A binder to this mobile element protein from Enterobacterales has to cover a chemically mixed surface. Its strands and helices expose nonpolar side chains, which favor burial, among charged groups and backbone atoms that need polar partners once water is displaced. The starting binder, a 92-residue miniprotein, meets this surface with two helices and the loop between them. All structures and binding effects here are computed predictions, not measurements.

Target sequence: MALNDSKIRAAKPLAKSYKLTDSQGLYLTVSASGAKLWYFRYRLGGKENRLAFGPYPQTTLSEAREKRDAARNKRPAFGDRRQSSTSVSP

Starting binder: SSEEEEKEKLKIQMIDIMKDMIENMKEFADSIDKNPELTKEDIKEYLKTQRSAWKKHYEQFKKEFGSSEEVEKLNKELEEVVKEIEKKAEKR

Co-folded model of the target and the binder:
């Protein structure tokens, strides 16, 4: 299930950092100190990487999703439909 | 061929994402002042993550496309943003 603000606000720090997953590569980390930081996981030229979008709530859920969508437009998968076609071509 | 077009698109996309990384880091630097709950360790962990992601991206670019004046300029910009964030981390 995608995140909502209630879920994010209810997340409390644990001894180890952990992740709350939204969708399409977007996730929020909750550090042991309680800091909540947005990340976007993507694949570029066959390698996985991630972008950091900043802390919640300074970067809102809506803003994080906007940044995800903008970043996806710059990924090879978005711009290289032919690579996606090669691996999952109809 | 479509492979040559695909490679050129990858090059442009990699540069655009590098610019995004720098802009996101500039925004993070500004958010530190607005987020006193961020600890020195949180900021250092953020930097470690961003440096690792940048290094992976930069090395991939050099392997695929060689040296680029634009990417060298972006690398300098990244170092400047990192220094700004480190300075703010030291104030914690």
């Amino acid at each position: 299930m995608a995140l909502n603000d209630s879920k994010i606000r209810a997340a409390k720090p644990l001894a180890k950092s952990y992740k709350l997953t939204d969708s399409q590569g977007l996730y929020l980390t909750v550090s042991a100190s309680g800091a909540k930081l947005w990340y976007f996981r993507y694949r570029l030229g066959g390698k996985e990487n991630r972008l950091a979008f900043g802390p919640y709530p300074q970067t809102t859920l809506s803003e994080a999703r906007e940044k995800r969508d903008a970043a996806r437009n710059k990924r090879p998968a978005f711009g290289d439909r032919r690579q996606s076609s090669t691996s999952v071509s109809p | 061929s479509s492979e040559e077009e695909e490679k050129e698109k990858l090059k442009i996309q990699m540069i655009d994402i590098m610019k995004d990384m720098i802009e996101n880091m500039k925004e993070f630097a500004d958010s530190i002042d607005k987020n006193p709950e961020l600890t020195k360790e949180d900021i250092k962990e953020y930097l470690k993550t961003q440096r690792s992601a940048w290094k992976k991206h930069y090395e991939q670019f050099k392997k695929e496309f060689g040296s680029s004046e634009e990417v060298e300029k972006l690398n300098k910009e990244l170092e400047e943003v990192v220094k700004e964030i480190e300075k703010k981390a030291e104030k914690r």

## Round 1: Position 10

L10K ranks about level with the starting design, which is retained. In the binder's first helix, Leu10 rests against the target's Leu44, whereas lysine lies against the target's Ala77. That nonpolar leucine pairing therefore seems dispensable.

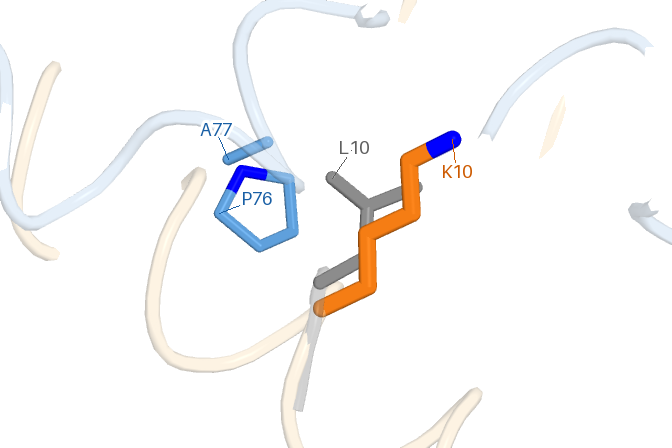
L10K near target Pro76 and Ala77, with the old binder overlaid on the new pose, the old side chain gray, the new one orange and target residues blue. These views use one predicted model apiece and draw its polar contacts as dashes; the description keeps to bonds found in a majority of the models.

## Round 2: Position 14

M14A ranks higher and becomes the best design so far. Met14, in the first helix, only grazes the target's Leu44, while alanine sits against the target's Phe78. The small methyl group may give that aromatic ring room to approach the helix.

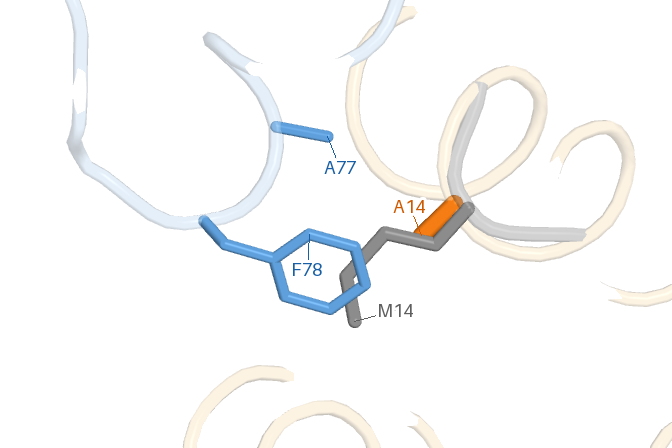
M14A near target Ala77 and Phe78, with the old binder overlaid on the new pose.

## Round 3: Position 53

A53Q ranks far lower and is discarded. Ala53, in the binder's second helix, lightly brushes the target's strands. Glutamine adds hydrogen bonds to target Asn49 and the Arg50 backbone, but binder Glu37, Leu38 and Glu45 lose contacts. The longer side chain probably wedges the surfaces apart.

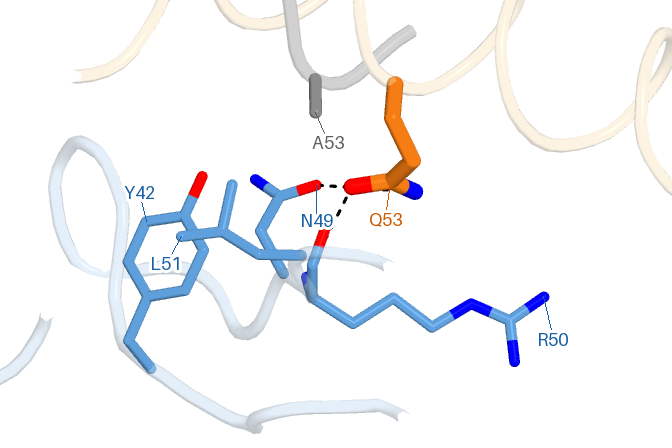
A53Q with target Tyr42, Asn49, Arg50 and Leu51.

## Round 4: Position 24

N24D leaves the ranking essentially unchanged and is not kept. The first-helix asparagine hydrogen-bonds to the target's Lys67, and aspartate makes this a salt bridge. Charged groups are costly to pull from water, which may cancel the added attraction.

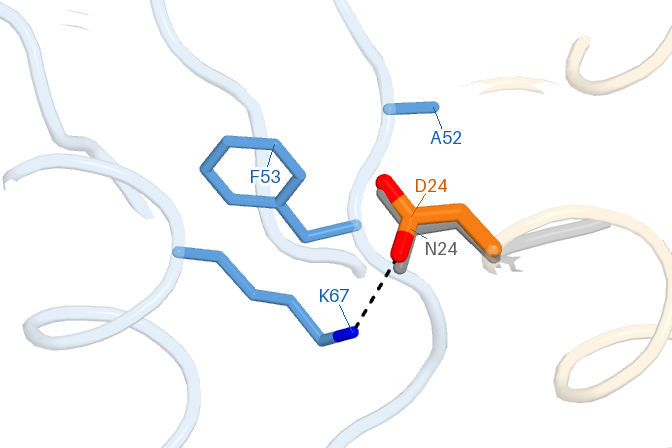
N24D with target Ala52, Phe53 and Lys67.

## Round 5: Position 21

M21I is expected to enhance affinity and joins M14A in the best design so far. Both side chains reach from the first helix to the target's Leu51, so the contacts do not explain the gain. Branched isoleucine may fit more snugly or lose less freedom on binding.

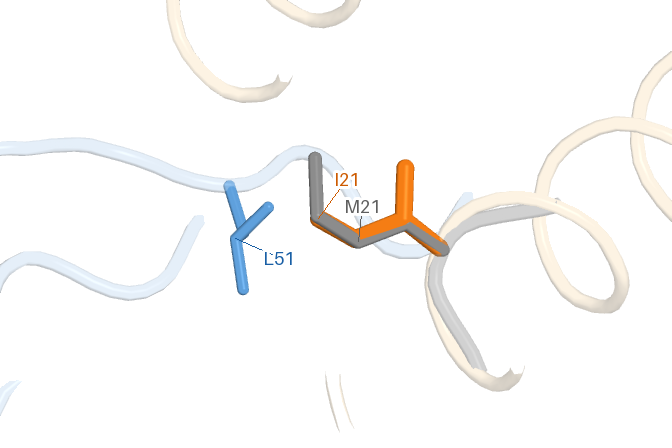
M21I with target Leu51.

## Round 6: Position 53

Tried with Ile21 in place, A53Q again ranks far lower and is dropped. Unlike the lightly touching alanine, glutamine presses on target Asn49 and Arg50 and hydrogen-bonds to the latter's backbone. Binder Leu38 again loses target Leu37, and binder Thr49 loses target Tyr39, reinforcing the inference of crowding.

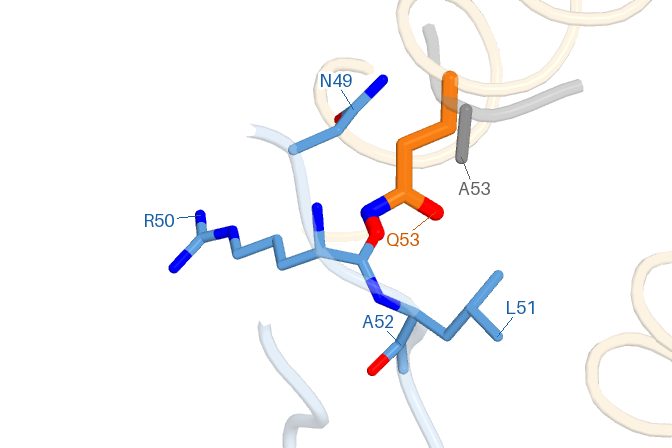
A53Q with target Asn49, Arg50, Leu51 and Ala52.

## Round 7: Position 46

With Y46F the ranking holds steady, and tyrosine stays. Either ring, projecting from the second helix, covers the target's Ala52, suggesting that the hydroxyl contributes little.

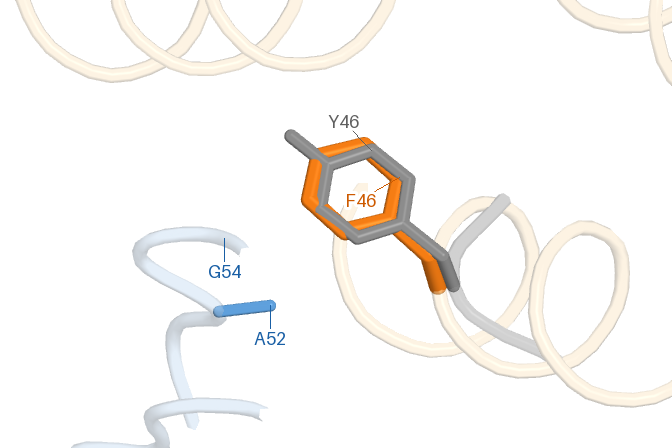
Y46F with target Ala52 and Gly54.

## Round 8: Position 64

E64S makes no appreciable difference to the ranking and is set aside. Glu64, on the second helix, forms a salt bridge with the target's Arg81, while serine finds no lasting partner. Water may compete well for this ion pair.

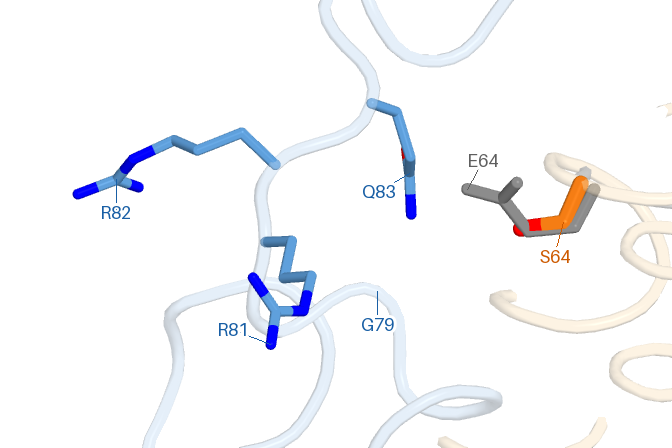
E64S with target Gly79, Arg81, Arg82 and Gln83.

## Round 9: Position 10

L10T ranks alongside the best design so far without displacing it. Binder Leu10 now touches target Pro76, Ala77 and Arg81, of which the smaller threonine keeps only Pro76. As with lysine, a large nonpolar side chain appears unnecessary here.

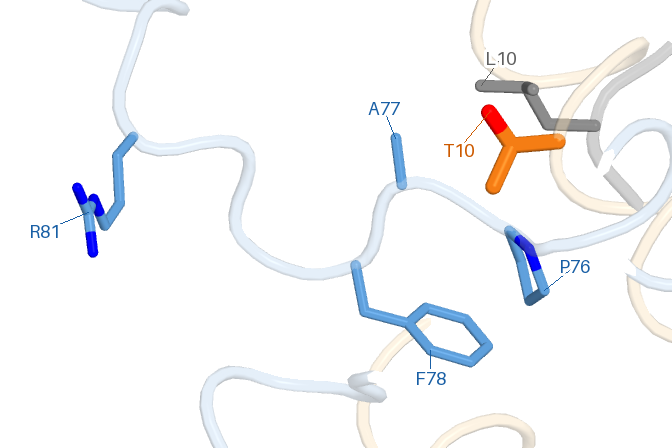
L10T with target Pro76, Ala77, Phe78 and Arg81.

## Round 10: Position 60

Q60A ranks about the same and is not adopted. Gln60 extends from the second helix to target Leu44 and Phe78, and alanine retains only Phe78. The extra reach apparently adds little.

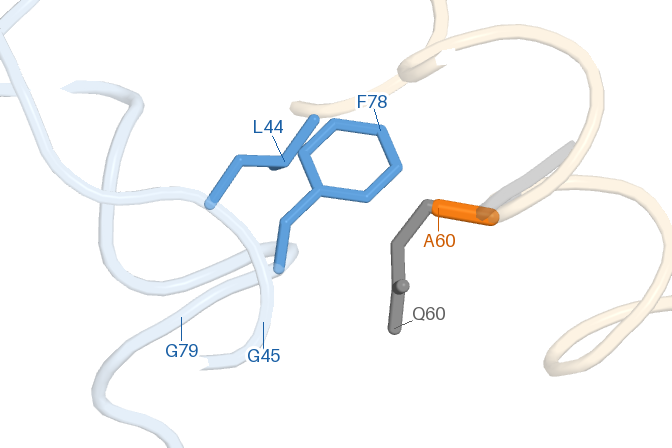
Q60A with target Leu44, Gly45, Phe78 and Gly79.

## Round 11: Position 56

The ranking is similar with K56R, so this second-helix lysine remains. Both residues hydrogen-bond to the backbone of target Glu48, and arginine turns a simple contact with target Asn49 into another hydrogen bond. Either long donor seems adequate.

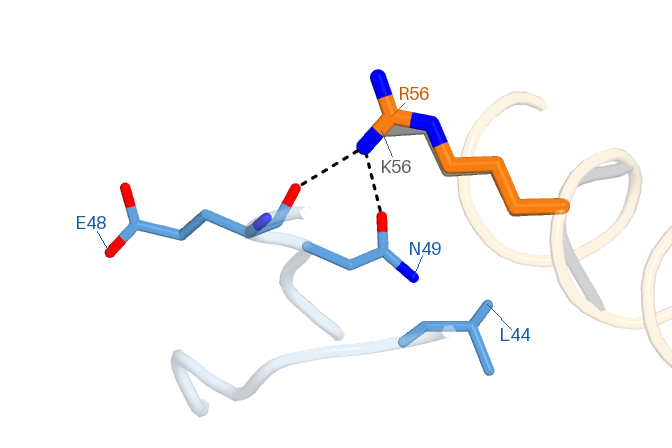
K56R with target Leu44, Glu48 and Asn49.

## Round 12: Positions 16, 20 and 35

D16S+D20N+N35Q is expected to reduce affinity and is rejected. In the first helix, Asp16 touches the target's Lys74 and Asp20 forms a salt bridge with it; neither replacement keeps a steady target contact. In the binder's loop, Gln35 preserves asparagine's contact with target Pro55 and adds target Gln58. Losing negative charge beside Lys74 is a plausible cause, although no replacement is tested alone.

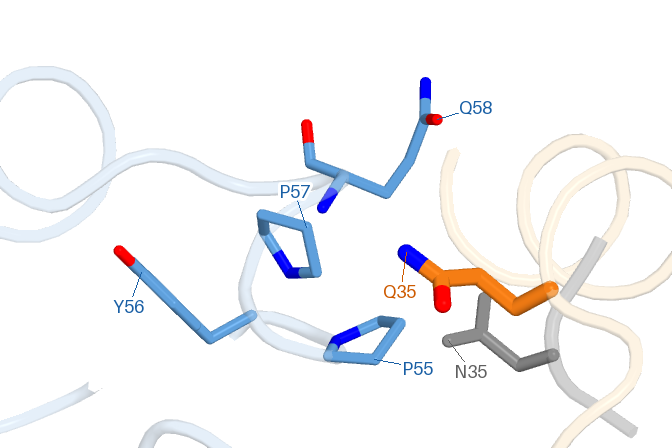
N35Q with target Pro55, Tyr56, Pro57 and Gln58.

## Round 13: Position 13

Q13Y ranks neither higher nor lower to any real extent, and glutamine is kept. Both first-helix side chains lie against the target's Lys74. The ring gains no new partner, and binder Ala14 and Gln60 lose contact with target Phe78.

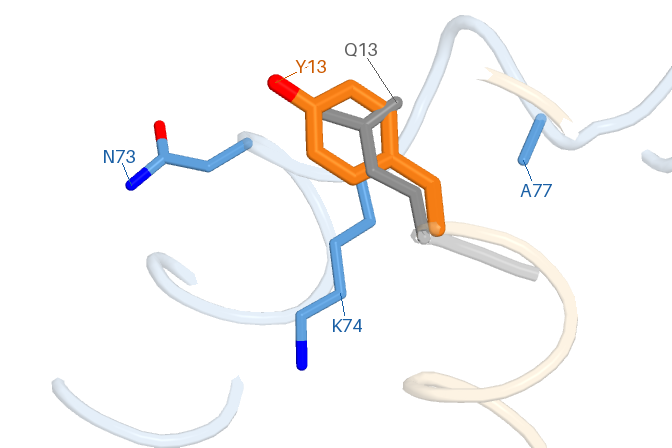
Q13Y with target Asn73, Lys74 and Ala77.

## Round 14: Position 10

L10M produces a comparable ranking and is passed over. Methionine trades leucine's contacts with target Pro76, Ala77 and Arg81 for Phe78, which loses touch with binder Ala14, Ile17 and His57. Like the earlier replacements here, it seems to rearrange contacts without net benefit.

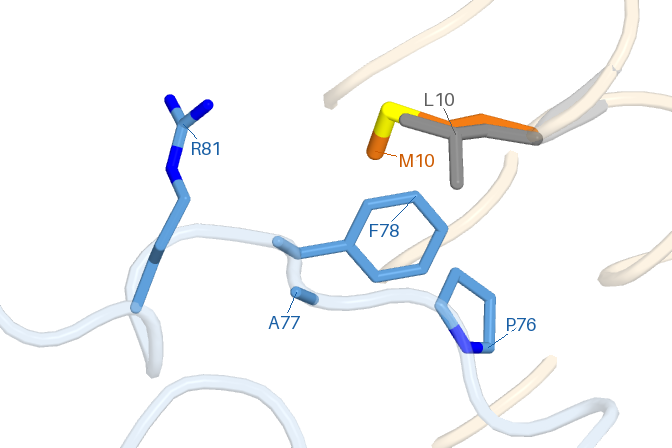
L10M with target Pro76, Ala77, Phe78 and Arg81.

## Round 15: Positions 3, 28 and 60

For E3D+F28E+Q60F the ranking is about even, and none is carried forward. Binder position 3 has no steady target contact either way. In the first helix, Phe28 covers target Pro55, whereas glutamate touches target Phe53 and Gly54 and forms a salt bridge with Lys67. Binder Phe60 keeps glutamine's partners and adds target Gly45. Gains and losses could be masking each other.

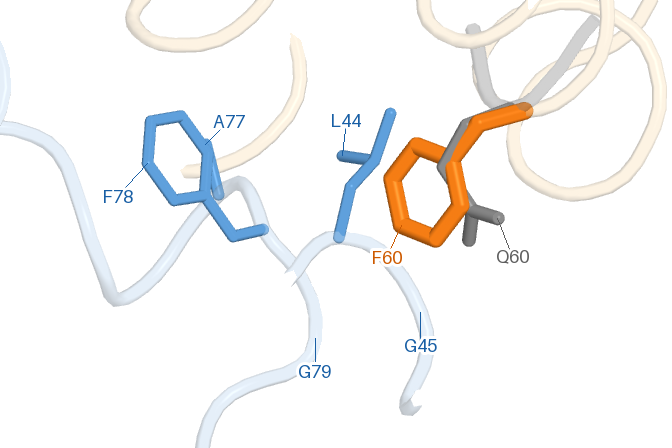
Q60F with target Leu44, Gly45, Ala77, Phe78 and Gly79.

## Round 16: Positions 17, 37 and 50

I17A+E37L+Q50N ranks higher, and all three enter the best design so far. Each keeps its predecessor's partners. First-helix Ala17 touches target Lys74 and Phe78. Loop residue Leu37 lies on target Gly34 and Ala35, with a backbone hydrogen bond to Ser33. Second-helix Asn50 hydrogen-bonds to the backbone of target Ala52.

Binder Met18 now also reaches target Phe78. Shorter side chains may allow a closer fit, and leucine may suit its small uncharged neighbors better than glutamate, but the credit cannot be divided.

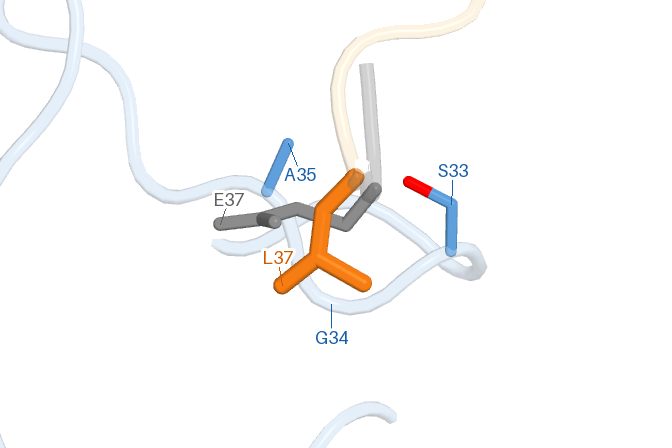
E37L with target Ser33, Gly34 and Ala35.

## Round 17: Position 37

L37M leaves the ranking much as it is, so leucine stays. Methionine covers the same target Gly34 and Ala35, and the hydrogen bond to target Ser33 persists, as befits a bond made by the binder's backbone.

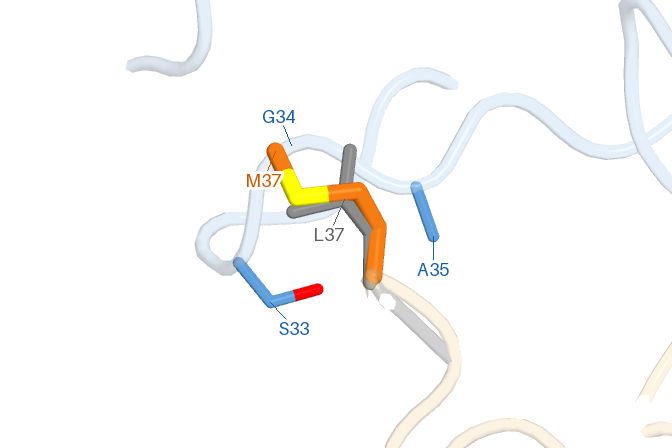
L37M with target Ser33, Gly34 and Ala35.

## Round 18: Positions 13, 57 and 64

Q13L+H57D+E64K ranks on a par with the best design so far and is not taken up. Binder Leu13 keeps glutamine's contacts with target Lys74 and Ala77. In the second helix, His57 hydrogen-bonds to target Tyr42 and touches Leu44 and Phe78; aspartate keeps only Phe78 but gains a salt bridge with target Arg75. Binder Lys64 swaps glutamate's Phe78 contact for hydrogen bonds to the backbone of target Ala77 and Gly79. These exchanges may roughly balance.

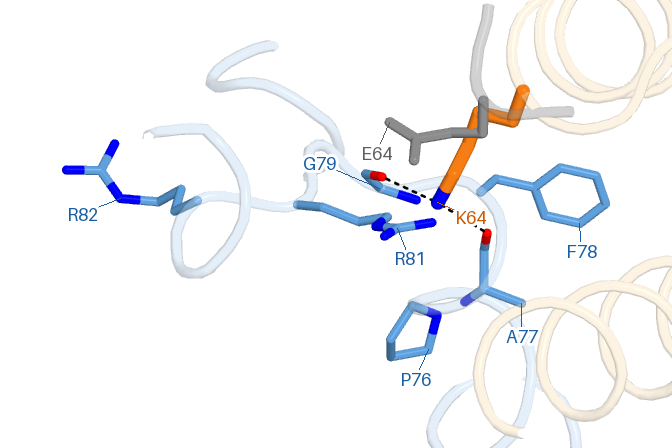
E64K with target Pro76, Ala77, Phe78, Gly79, Arg81 and Arg82.

## The resulting design

The overall best comes from round 16 and carries M14A+I17A+M21I+E37L+Q50N. It ranks far higher than the start, with a confidently predicted interface.

Final binder: SSEEEEKEKLKIQAIDAMKDIIENMKEFADSIDKNPLLTKEDIKEYLKTNRSAWKKHYEQFKKEFGSSEEVEKLNKELEEVVKEIEKKAEKR

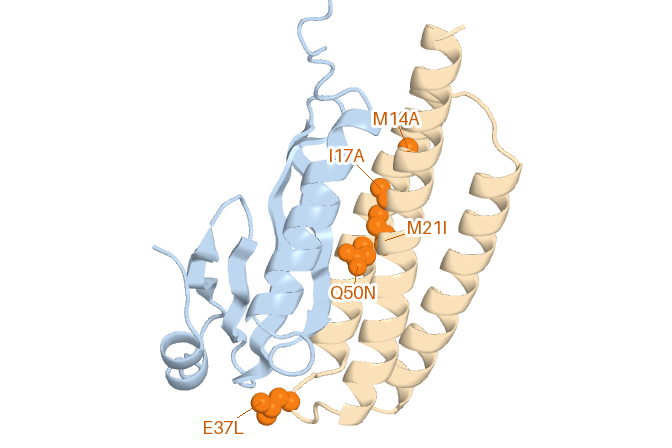
The final complex, with the target pale blue, the binder pale orange and side chains that differ from the start as orange spheres.

## What this target wants

The predictions favor compact nonpolar side chains on the binder's first helix: alanine at 14 against target Phe78, and isoleucine at 21 against target Leu51. Alanine at 17, leucine at 37 and asparagine at 50 are favored as a set, with methionine serving equally at 37.

Around this packing, the modelled interface places binder Asp16 and Asp20 by target Lys74, Asn24 and Glu27 by target Lys67, and Glu45 by target Arg50. Along the target's strands, the binder offers an aromatic ring at 46 and hydrogen-bond donors at 50 and 56. Binder positions 10, 13, 60 and 64 tolerate varied chemistry.

The predictions argue most strongly against glutamine at binder position 53, where a small side chain appears necessary, and more tentatively against removing the aspartates beside target Lys74. An extra hydrogen bond or salt bridge does not by itself improve predicted affinity; a close fit appears to matter more.